The target was 5-carboxymethyl-2-hydroxymuconate Delta-isomerase, with the sequence: MPHLTLEYSTNAGPAPDSQRLFNALHVQLAQAGEFRTQDFKSRIFPVDTFHIGLGDGDASFVRLNIETFFGKSAQQKKAMSQVALRVLSEHFHQALTLGNCDIAVQITELERESYARVRSSDLVENA

The starting binder was an antibody Fv: VH: QITLKESGPTLVKPTQTLTLTCTVSGFSLTSNFVHWIRQPPGKALEWLGVIWFKGFTFYNAAFMSRLTITKDNSKNQVVLTMNNMDPVDTATYYCARRILGLLTFDYWGQGTLVTVSS VL: DIQMTQSPSSLSASVGDRVTITCKASQDIFNYLAWYQQKPGKAPKLLIYDASKLDTGVPDRFSGSGYGTDFTFTISSLQPEDIATYFCQQGLVDPNTFGQGTKLEIK

Structure prediction before any mutation:
Amino acid sequence: MPHLTLEYSTNAGPAPDSQRLFNALHVQLAQAGEFRTQDFKSRIFPVDTFHIGLGDGDASFVRLNIETFFGKSAQQKKAMSQVALRVLSEHFHQALTLGNCDIAVQITELERESYARVRSSDLVENA
Amino acid sequence: QITLKESGPTLVKPTQTLTLTCTVSGFSLTSNFVHWIRQPPGKALEWLGVIWFKGFTFYNAAFMSRLTITKDNSKNQVVLTMNNMDPVDTATYYCARRILGLLTFDYWGQGTLVTVSS
Amino acid sequence: DIQMTQSPSSLSASVGDRVTITCKASQDIFNYLAWYQQKPGKAPKLLIYDASKLDTGVPDRFSGSGYGTDFTFTISSLQPEDIATYFCQQGLVDPNTFGQGTKLEIK
């Protein structure tokens, strides 16, 4: 675990290079939150159908949700959100600087006892 | 025309505080970020830090206890303050622009040599 | 911190020669690598970003390649104005770190 979910309204400008974006997020979040980079699983959703406020402007949004287990300190979570916001701002810079864009980062904490997983590697004799 | 220029003292005594100002032209500090980088004589460049949106700062951990970066968007200035200078801090100090999306430093100031000695 | 190790530390070559400089990262930096040229008494000048993309106005005799940890910078035909020190830089994570430089001289 952790899992990243990135949603952006398609009017936020050019689609980002998702490999570059997630590679940067994985390394920087691993450093800030003490994760192994290989444990991240990320997905990106361009959102064609969206509504912001009263729907009367050129507003756009970018939202990243970081799912992790409980146990990170308040300082770690602040560092995680700040570095993630910086990476997103760099990859959505056109929307941020030229338009009306809202970029937000959220951390969702999960209980270990309600989390279950199996991997293909668990099905071989070296588990 | 995009320019960056470092200004401040060229000689500082050990234990004193260094203050350098980067004055920029041709771009806005509200949408671009200026980093501080130094080069000790004969050594590799060392990244020092940056001030970001909403006053967020990112500092090299090796210097963060004595390093402060501030900016004034209306004056087009980014200020480096480094406390407790030591002769090993003798270096050429650069400010450089890293625009969003490039992750590289595309425009540099000419640099200023700061010597730390008695 | 991600260490960037360049090789060689200095190099002599003749005008027209093909010159190759390498840079190795202590961990995977994907393609977050830049190459700079620095002439004596001058600030660094960006040549290549994203490992292989030439900055605007850079002559096409300069090129870069690599992905992951091993990167190569090439001058296809050395010119007299190419006398300089060349650095690599990783841009993946703070602190952004630089290679120690390769001093290039003309024979």
């Amino acid at each position: 675990m952790p899992h990243l979910t990135l949603e952006y309204s398609t009017n936020a400008g050019p689609a980002p290079d998702s490999q570059r974006l997630f590679n940067a997020l994985h390394v920087q979040l691993a450093q800030a939150g003490e994760f192994r980079t290989q444990d991240f699983k990320s997905r990106i959703f361009p959102v064609d159908t969206f509504h912001i406020g009263l729907g009367d402007g050129d507003a756009s949004f970018v939202r990243l949700n970081i799912e992790t287990f409980f146990g990170k300190s308040a300082q770690q979570k602040k560092a995680m959100s700040q570095v993630a916001l910086r990476v997103l701002s760099e990859h959505f810079h056109q929307a941020l600087t030229l338009g009306n864009c809202d970029i937000a980062v959220q951390i969702t904490e999960l209980e270990r006892e309600s989390y279950a997983r199996v991997r293909s590697s668990d099905l071989v004799e070296n588990a | 025309q995009i320019t960056l220029k470092e200004s401040g003292p060229t000689l500082v005594k050990p234990t004193q505080t260094l203050t350098l100002t980067c004055t920029v032209s041709g771009f806005s500090l509200t949408s671009n970020f200026v980093h501080w980088i130094r080069q000790p004589p004969g050594k590799a460049l060392e990244w020092l830090g940056v001030i970001w949106f909403k006053g967020f700062t990112f500092y090299n951990a090796a210097f963060m206890s004595r390093l402060t970066i501030t900016k004034d968007n209306s004056k087009n200035q980014v200020v480096l303050t480094m406390n407790n200078m030591d002769p090993v801090d003798t270096a050429t100090y650069y400010c450089a622009r890293r625009i969003l999306g490039l992750l590289t430093f595309d425009y540099w100031g000419q640099g200023t040599l700061v010597t730390v000695s008695s | 911190d991600i260490q960037m190790t360049q090789s060689p530390s200095s190099l002599s070559a003749s005008v027209g020669d093909r010159v190759t400089i390498t840079c190795k990262a202590s961990q995977d930096i994907f393609n977050y690598l830049a190459w700079y040229q620095q002439k004596p008494g001058k600030a660094p000048k960006l040549l290549i970003y994203d490992a292989s993309k030439l900055d605007t106005g850079v002559p096409d005799r300069f090129s870069g390649s690599g992905y992951g940890t091993d990167f190569t910078f090439t001058i296809s035909s050395l010119q007299p104005e190419d006398i300089a020190t060349y650095f690599c830089q990783q841009g993946l994570v703070d602190p952004n770190t630089f290679g120690q430089g390769t001093k290039l001289e003309i024979k």

The site lay on two helical stretches of the target, Gln19 to Gln31 and Gln82 to Thr97, where charged residues (Arg20, Arg86, Glu90) sat among nonpolar ones (Val27, Leu85, Leu96). Binder residues are labelled heavy or light and numbered sequentially along each chain; unlabelled residues belong to the target. All structures and binding effects described here were computed rather than measured.

Upon heavy R98Q, in CDR-H3, the complex was predicted to form more readily. Heavy Arg98 had sat near the similarly charged Arg86, whereas glutamine hydrogen-bonded to Glu90. Trading repulsion for a polar contact probably outweighed the loss of a hydrogen bond between light Asn31 and Arg20. This variant became the running best, the basis for the next step.

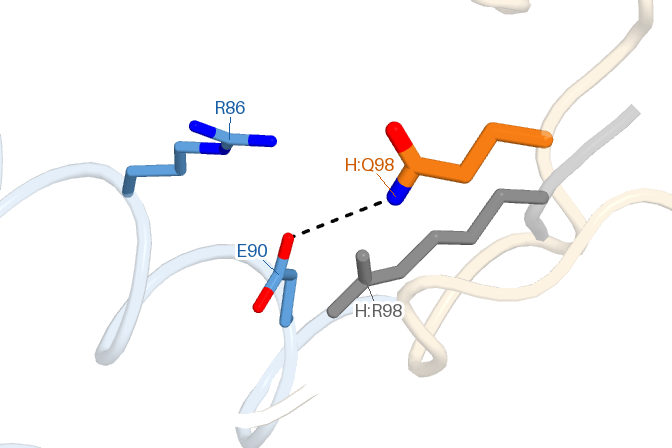
Heavy R98Q, with the old side chain gray, the new one orange, and target Arg86 and Glu90 blue. The close-ups each come from a single predicted structure, whose polar contacts are dashed; a bond that most other predictions lack is treated as absent in the text.

The computed outcome of light Q27L/D94N for engagement of the target was a large loss. Light Gln27 had only grazed Val27, but light Asp94, in CDR-L3, had formed a salt bridge with Arg86. Neutralizing that charge was a plausible cause, although the variant could not be placed reliably on the target. Neither mutation was kept.

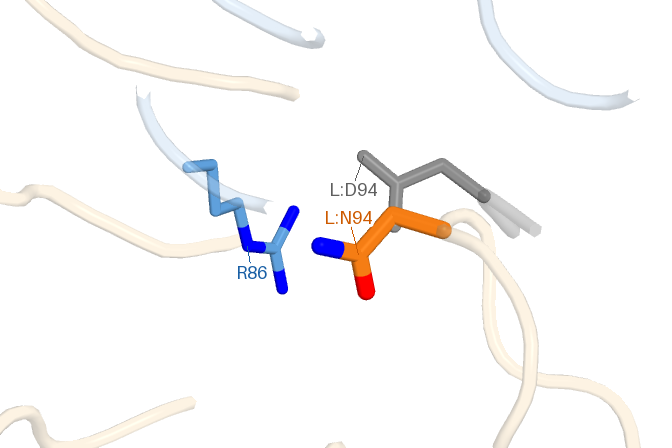
Light D94N beside target Arg86, with the variant laid onto the earlier design's pose.

Against the target, the heavy T30R/F56I variant was predicted to perform better than the running best, and replaced it. In CDR-H2, heavy Phe56 had skimmed Gln82 and Leu85, while the smaller, branched isoleucine settled against Gln82. Heavy position 30 made no lasting contact with either side chain, though its contribution could not be separated.

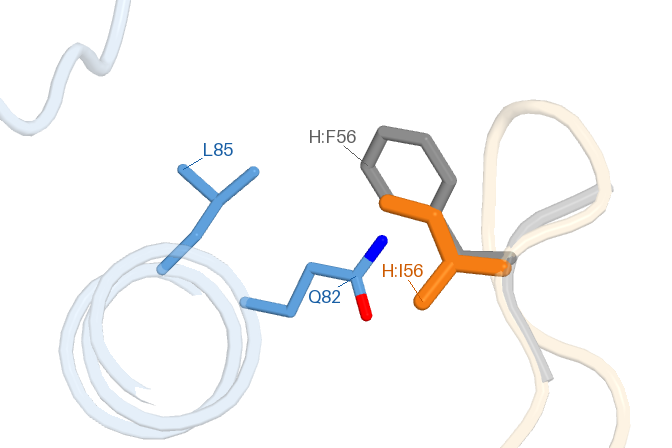
Heavy F56I with target Gln82 and Leu85.

The binder with heavy F58V was predicted to underperform the running best by a wide margin and was discarded. The CDR-H2 ring had lain across Gln82, Val83 and Arg86. Valine, although also hydrophobic, scarcely reached Arg86, suggesting that this patch needed a broad side chain.

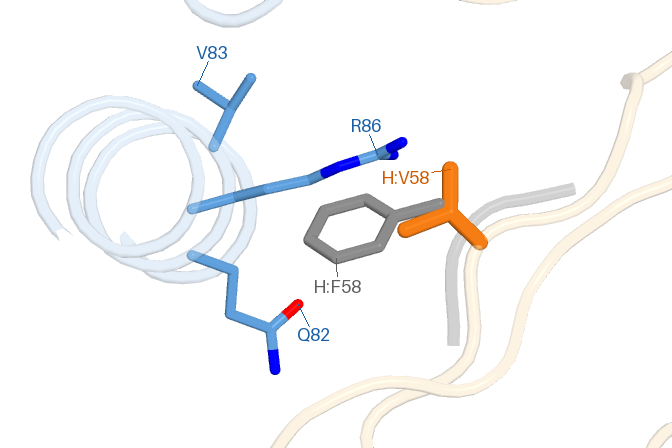
Heavy F58V with target Gln82, Val83 and Arg86.

Upon heavy S31Q/light L92S, the modelled complex formed far less readily, and both were dropped. Heavy position 31 remained marginal to Thr97. Light Ser92 preserved the backbone hydrogen bond to Gln28 but lost leucine's packing against Ala24 and Val27. Uncovering that nonpolar patch was the likelier cause.

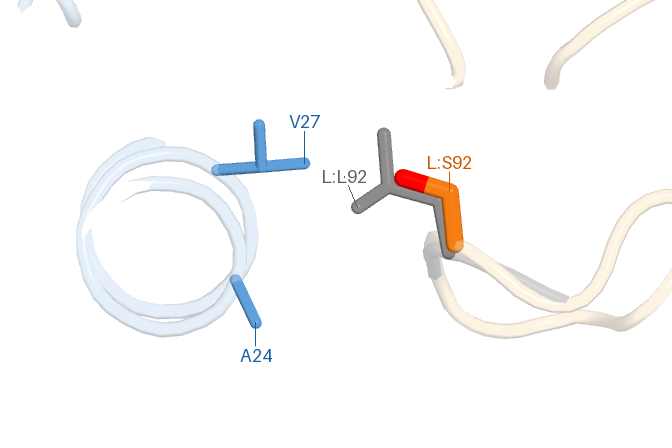
Light L92S with target Ala24 and Val27.

The predicted outcome of heavy F58D/L103R was a large loss, so the pair was rejected. Heavy Asp58 formed a salt bridge with Arg86, as did heavy Arg103 with Glu90, where leucine had rested. However, the ring's contacts with Gln82 and Val83 disappeared, and heavy Trp52 left Leu85 and Ser89. Complementary charges, which are costly to strip of water, apparently could not replace that packing.

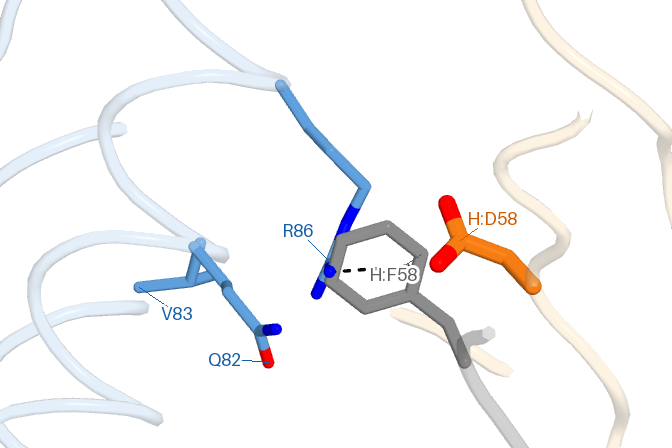
Heavy F58D with target Gln82, Val83 and Arg86.

The heavy F58K/G101L variant was computed to perform far worse than the running best and was set aside. Heavy Leu101 gained packing against Glu90 and His91 and a backbone hydrogen bond to Arg20. Heavy Lys58, however, merely brushed the like-charged Arg86. Given the valine result, removing the ring could have sufficed to explain the decline.

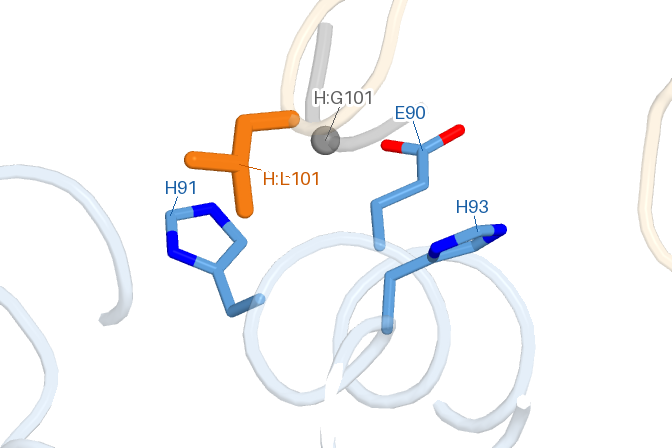
Heavy G101L with target Glu90, His91 and His93.

The binder with light L92T/D94Q fell far below the running best in predicted binding and was not retained. Light Thr92 held Val27 but lost Ala24, while light Gln94 met Arg86 through a hydrogen bond and packing in place of the salt bridge. Reduced nonpolar cover and the missing charge may both have contributed.

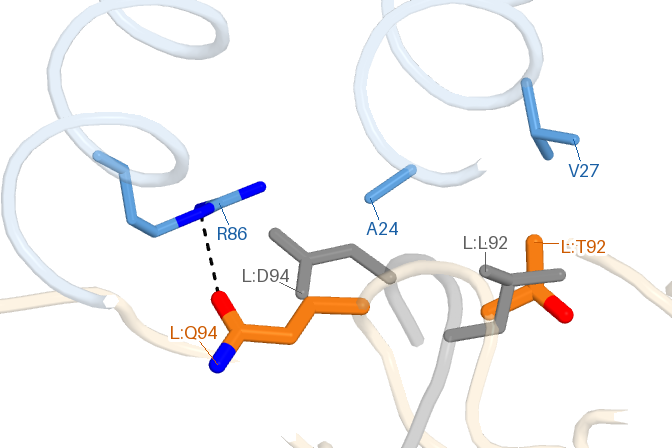
Light L92T/D94Q with target Ala24, Val27 and Arg86.

Upon heavy W52H/light Y32F, the complex was predicted to form more readily, and both were carried forward. Heavy Trp52 had spanned Leu85, Arg86 and Ser89; the compact, polar histidine stayed against Arg86 and both packed against and hydrogen-bonded to Glu90. Lacking the hydroxyl, light Phe32 lost a hydrogen bond to the Arg20 backbone but still lay against that residue and reached Ala24. Heavy Phe53 also gained Ser89. Either mutation could have supplied the benefit.

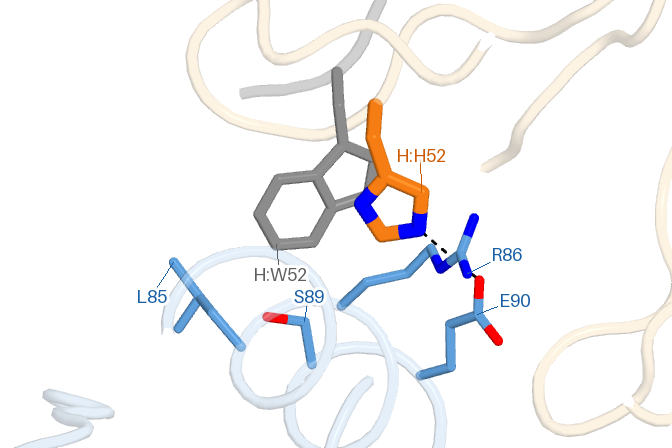
Heavy W52H with target Leu85, Arg86, Ser89 and Glu90.

The computed outcome of light V93T was essentially no change, and valine stayed. In CDR-L3 it had contacted Val27, Gln28 and Gln31. The similarly shaped threonine kept Val27 and hydrogen-bonded to Gln31, perhaps offsetting the packing it gave up.

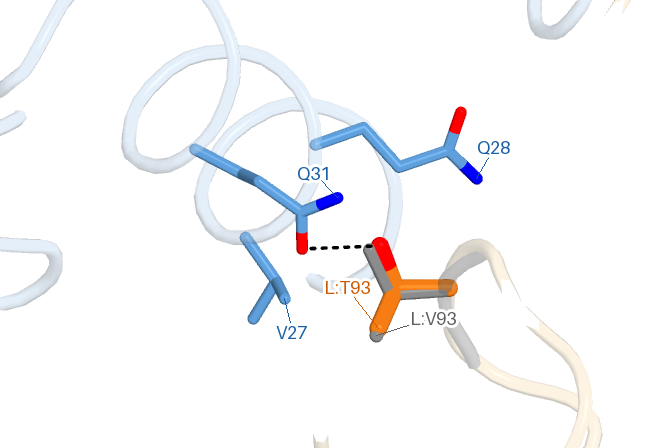
Light V93T with target Val27, Gln28 and Gln31.

Against the target, the light F30Y variant was predicted to perform on par with the running best and was not adopted. The CDR-L1 ring remained on Asn23 but lost Val27, suggesting some latitude in how an aromatic residue sat here.

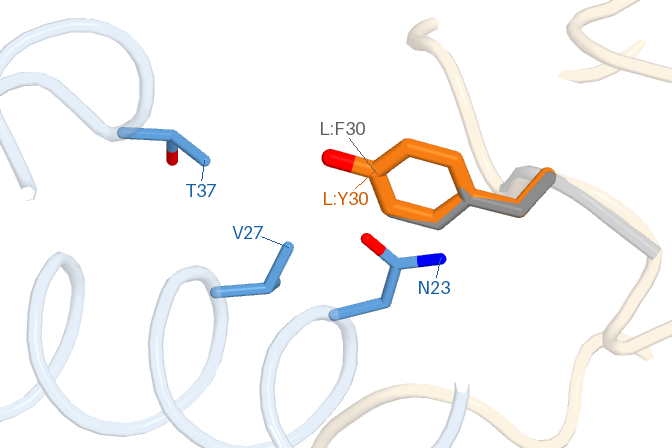
Light F30Y with target Asn23, Val27 and Thr37.

The binder with heavy K54I was predicted to outbind the running best and took its place. Heavy Lys54 had made no persistent contact, whereas isoleucine lay against Leu85, plausibly extending the hydrophobic footprint of CDR-H2. Heavy Phe53 also reached Thr97, and the backbone of heavy Gly101 hydrogen-bonded to Glu90.

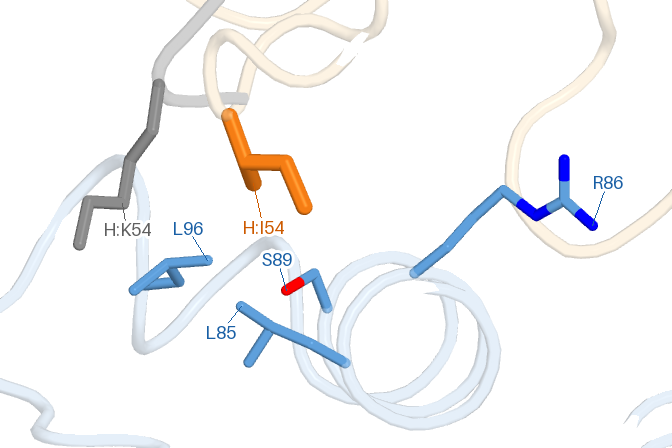
Heavy K54I with target Leu85, Arg86, Ser89 and Leu96.

Upon the reversion heavy H52W, the modelled complex formed less readily, so histidine remained. Tryptophan recovered Leu85 and Ser89 but gave up the Glu90 hydrogen bond, while heavy Ile54 lost Leu85 and heavy Phe53 lost Ser89 and Thr97. This step isolated a preference for histidine in this background, possibly because the larger ring competed with its neighbours.

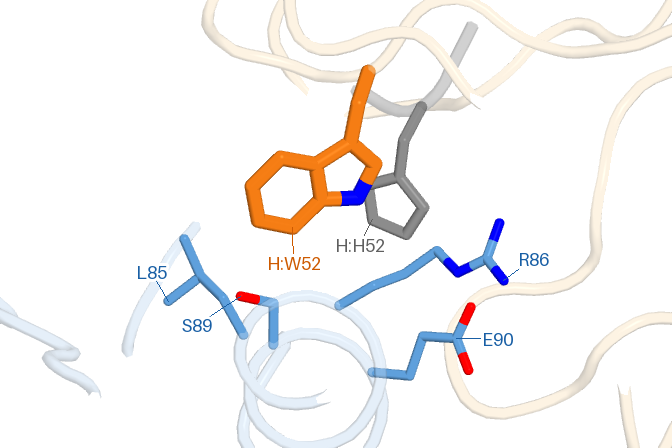
Heavy H52W with target Leu85, Arg86, Ser89 and Glu90.

The predicted outcome of heavy I99T/light V93P was a large loss, and neither was kept. Light Pro93 retained Val27 but no longer lay against Gln28 or Gln31. Heavy position 99 had no stable contact before or after, yet nearby heavy Gly101 lost its hydrogen bond to Glu90, perhaps through a shift in CDR-H3.

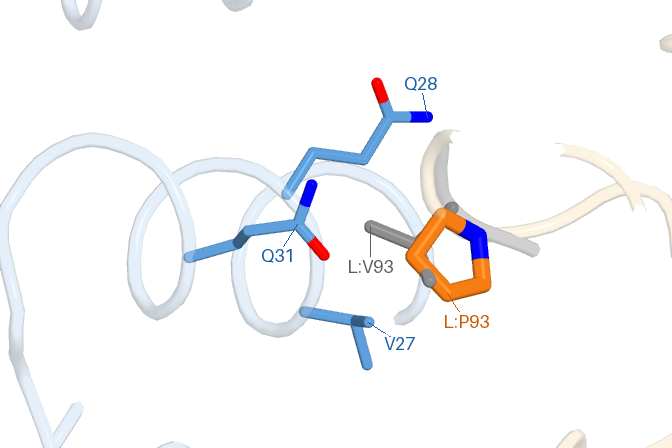
Light V93P, from the paired variant, with target Val27, Gln28 and Gln31.

With light V93P alone, the variant was computed to perform worse than the running best and was also dropped. Proline again lost Gln28 and Gln31, without the hydrogen bond that threonine had offered. The milder decline implied that heavy I99T had added a cost in the preceding step despite lacking steady contact.

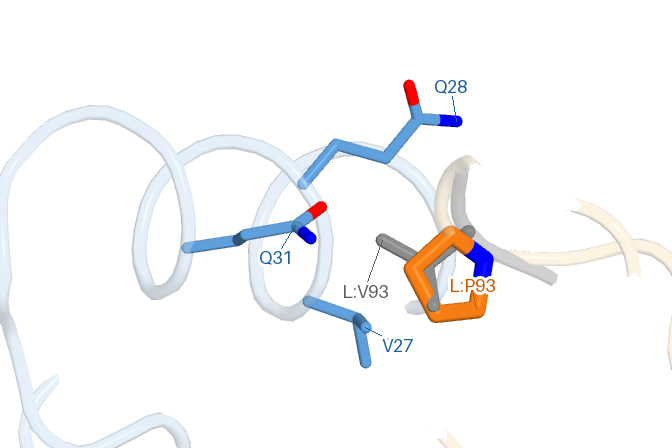
Light V93P alone, with target Val27, Gln28 and Gln31.

The binder with light N31D/D55H was predicted to roughly match the running best, which stood. Light Asp31 turned a glancing contact with Arg20 into a salt bridge, while light position 55 stayed out of steady contact. Heavy Phe53 gained His93, but heavy Gly101 lost its backbone hydrogen bond to Arg20, so the changes may have cancelled.

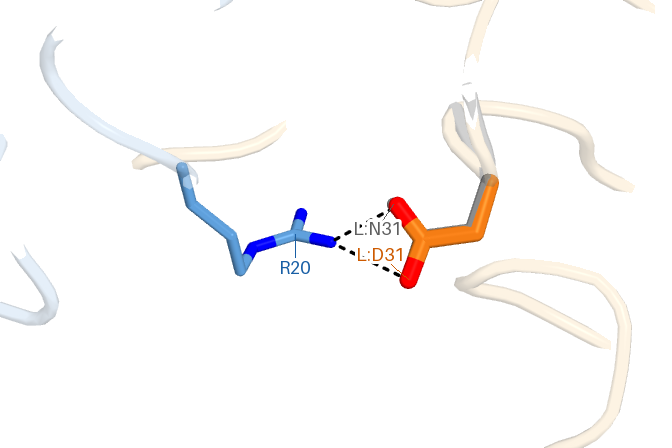
Light N31D, from the N31D/D55H variant, with target Arg20.

Upon light N31D/N96W, the complex was predicted to form about as readily, and the pair was not adopted. The Arg20 salt bridge again coincided with loss of the heavy Gly101 bond to that residue. Light Trp96 only grazed Gln28 and Arg86, where asparagine had made no regular contact, and light Phe30 lost Val27. The added charge and bulk seemed to exchange contacts without net benefit.

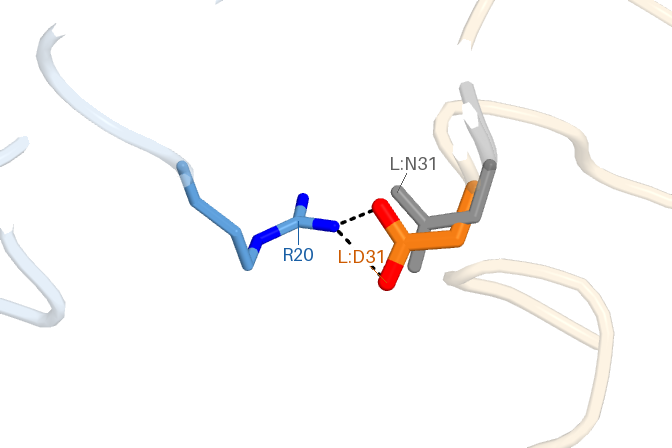
Light N31D, from the N31D/N96W variant, with target Arg20.

The best design overall carried heavy T30R/W52H/K54I/F56I/R98Q and light Y32F. It was predicted to bind far better than the starting Fv, with a confidently modelled interface, and had the sequence: VH: QITLKESGPTLVKPTQTLTLTCTVSGFSLRSNFVHWIRQPPGKALEWLGVIHFIGITFYNAAFMSRLTITKDNSKNQVVLTMNNMDPVDTATYYCARQILGLLTFDYWGQGTLVTVSS VL: DIQMTQSPSSLSASVGDRVTITCKASQDIFNFLAWYQQKPGKAPKLLIYDASKLDTGVPDRFSGSGYGTDFTFTISSLQPEDIATYFCQQGLVDPNTFGQGTKLEIK

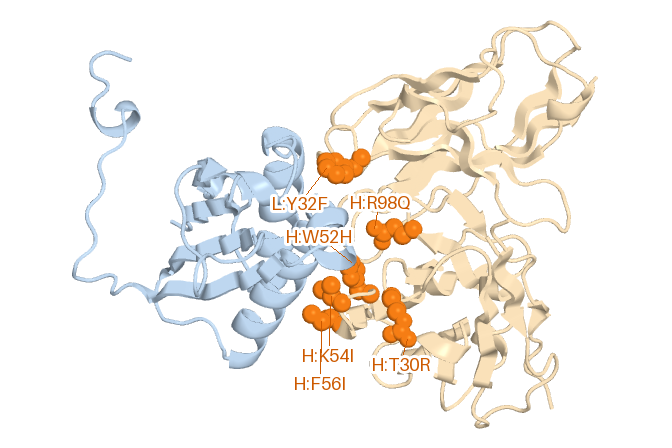
The whole final complex, with the target pale blue, the binder pale orange and the mutated side chains as orange spheres.

For this target, the predictions favored a broad aromatic ring at heavy 58, over Gln82, Val83 and Arg86, and a neutral hydrogen-bond donor at heavy 98 and a compact one at heavy 52, both facing Glu90. They favored an aliphatic side chain at heavy 54 against Leu85 and a small branched one, valine or threonine, at light 93. Paired mutations suggested, less directly, an acid at light 94 for Arg86, leucine at light 92 over Val27, isoleucine at heavy 56 on Gln82, and phenylalanine at light 32 on Arg20 and Ala24. An extra salt bridge to Arg20 brought no evident computed gain. The predictions argued against positive charge near Arg86, tryptophan at heavy 52, proline at light 93, threonine at heavy 99, and exchanging the packing at heavy 58 or light 92 for smaller or more polar side chains.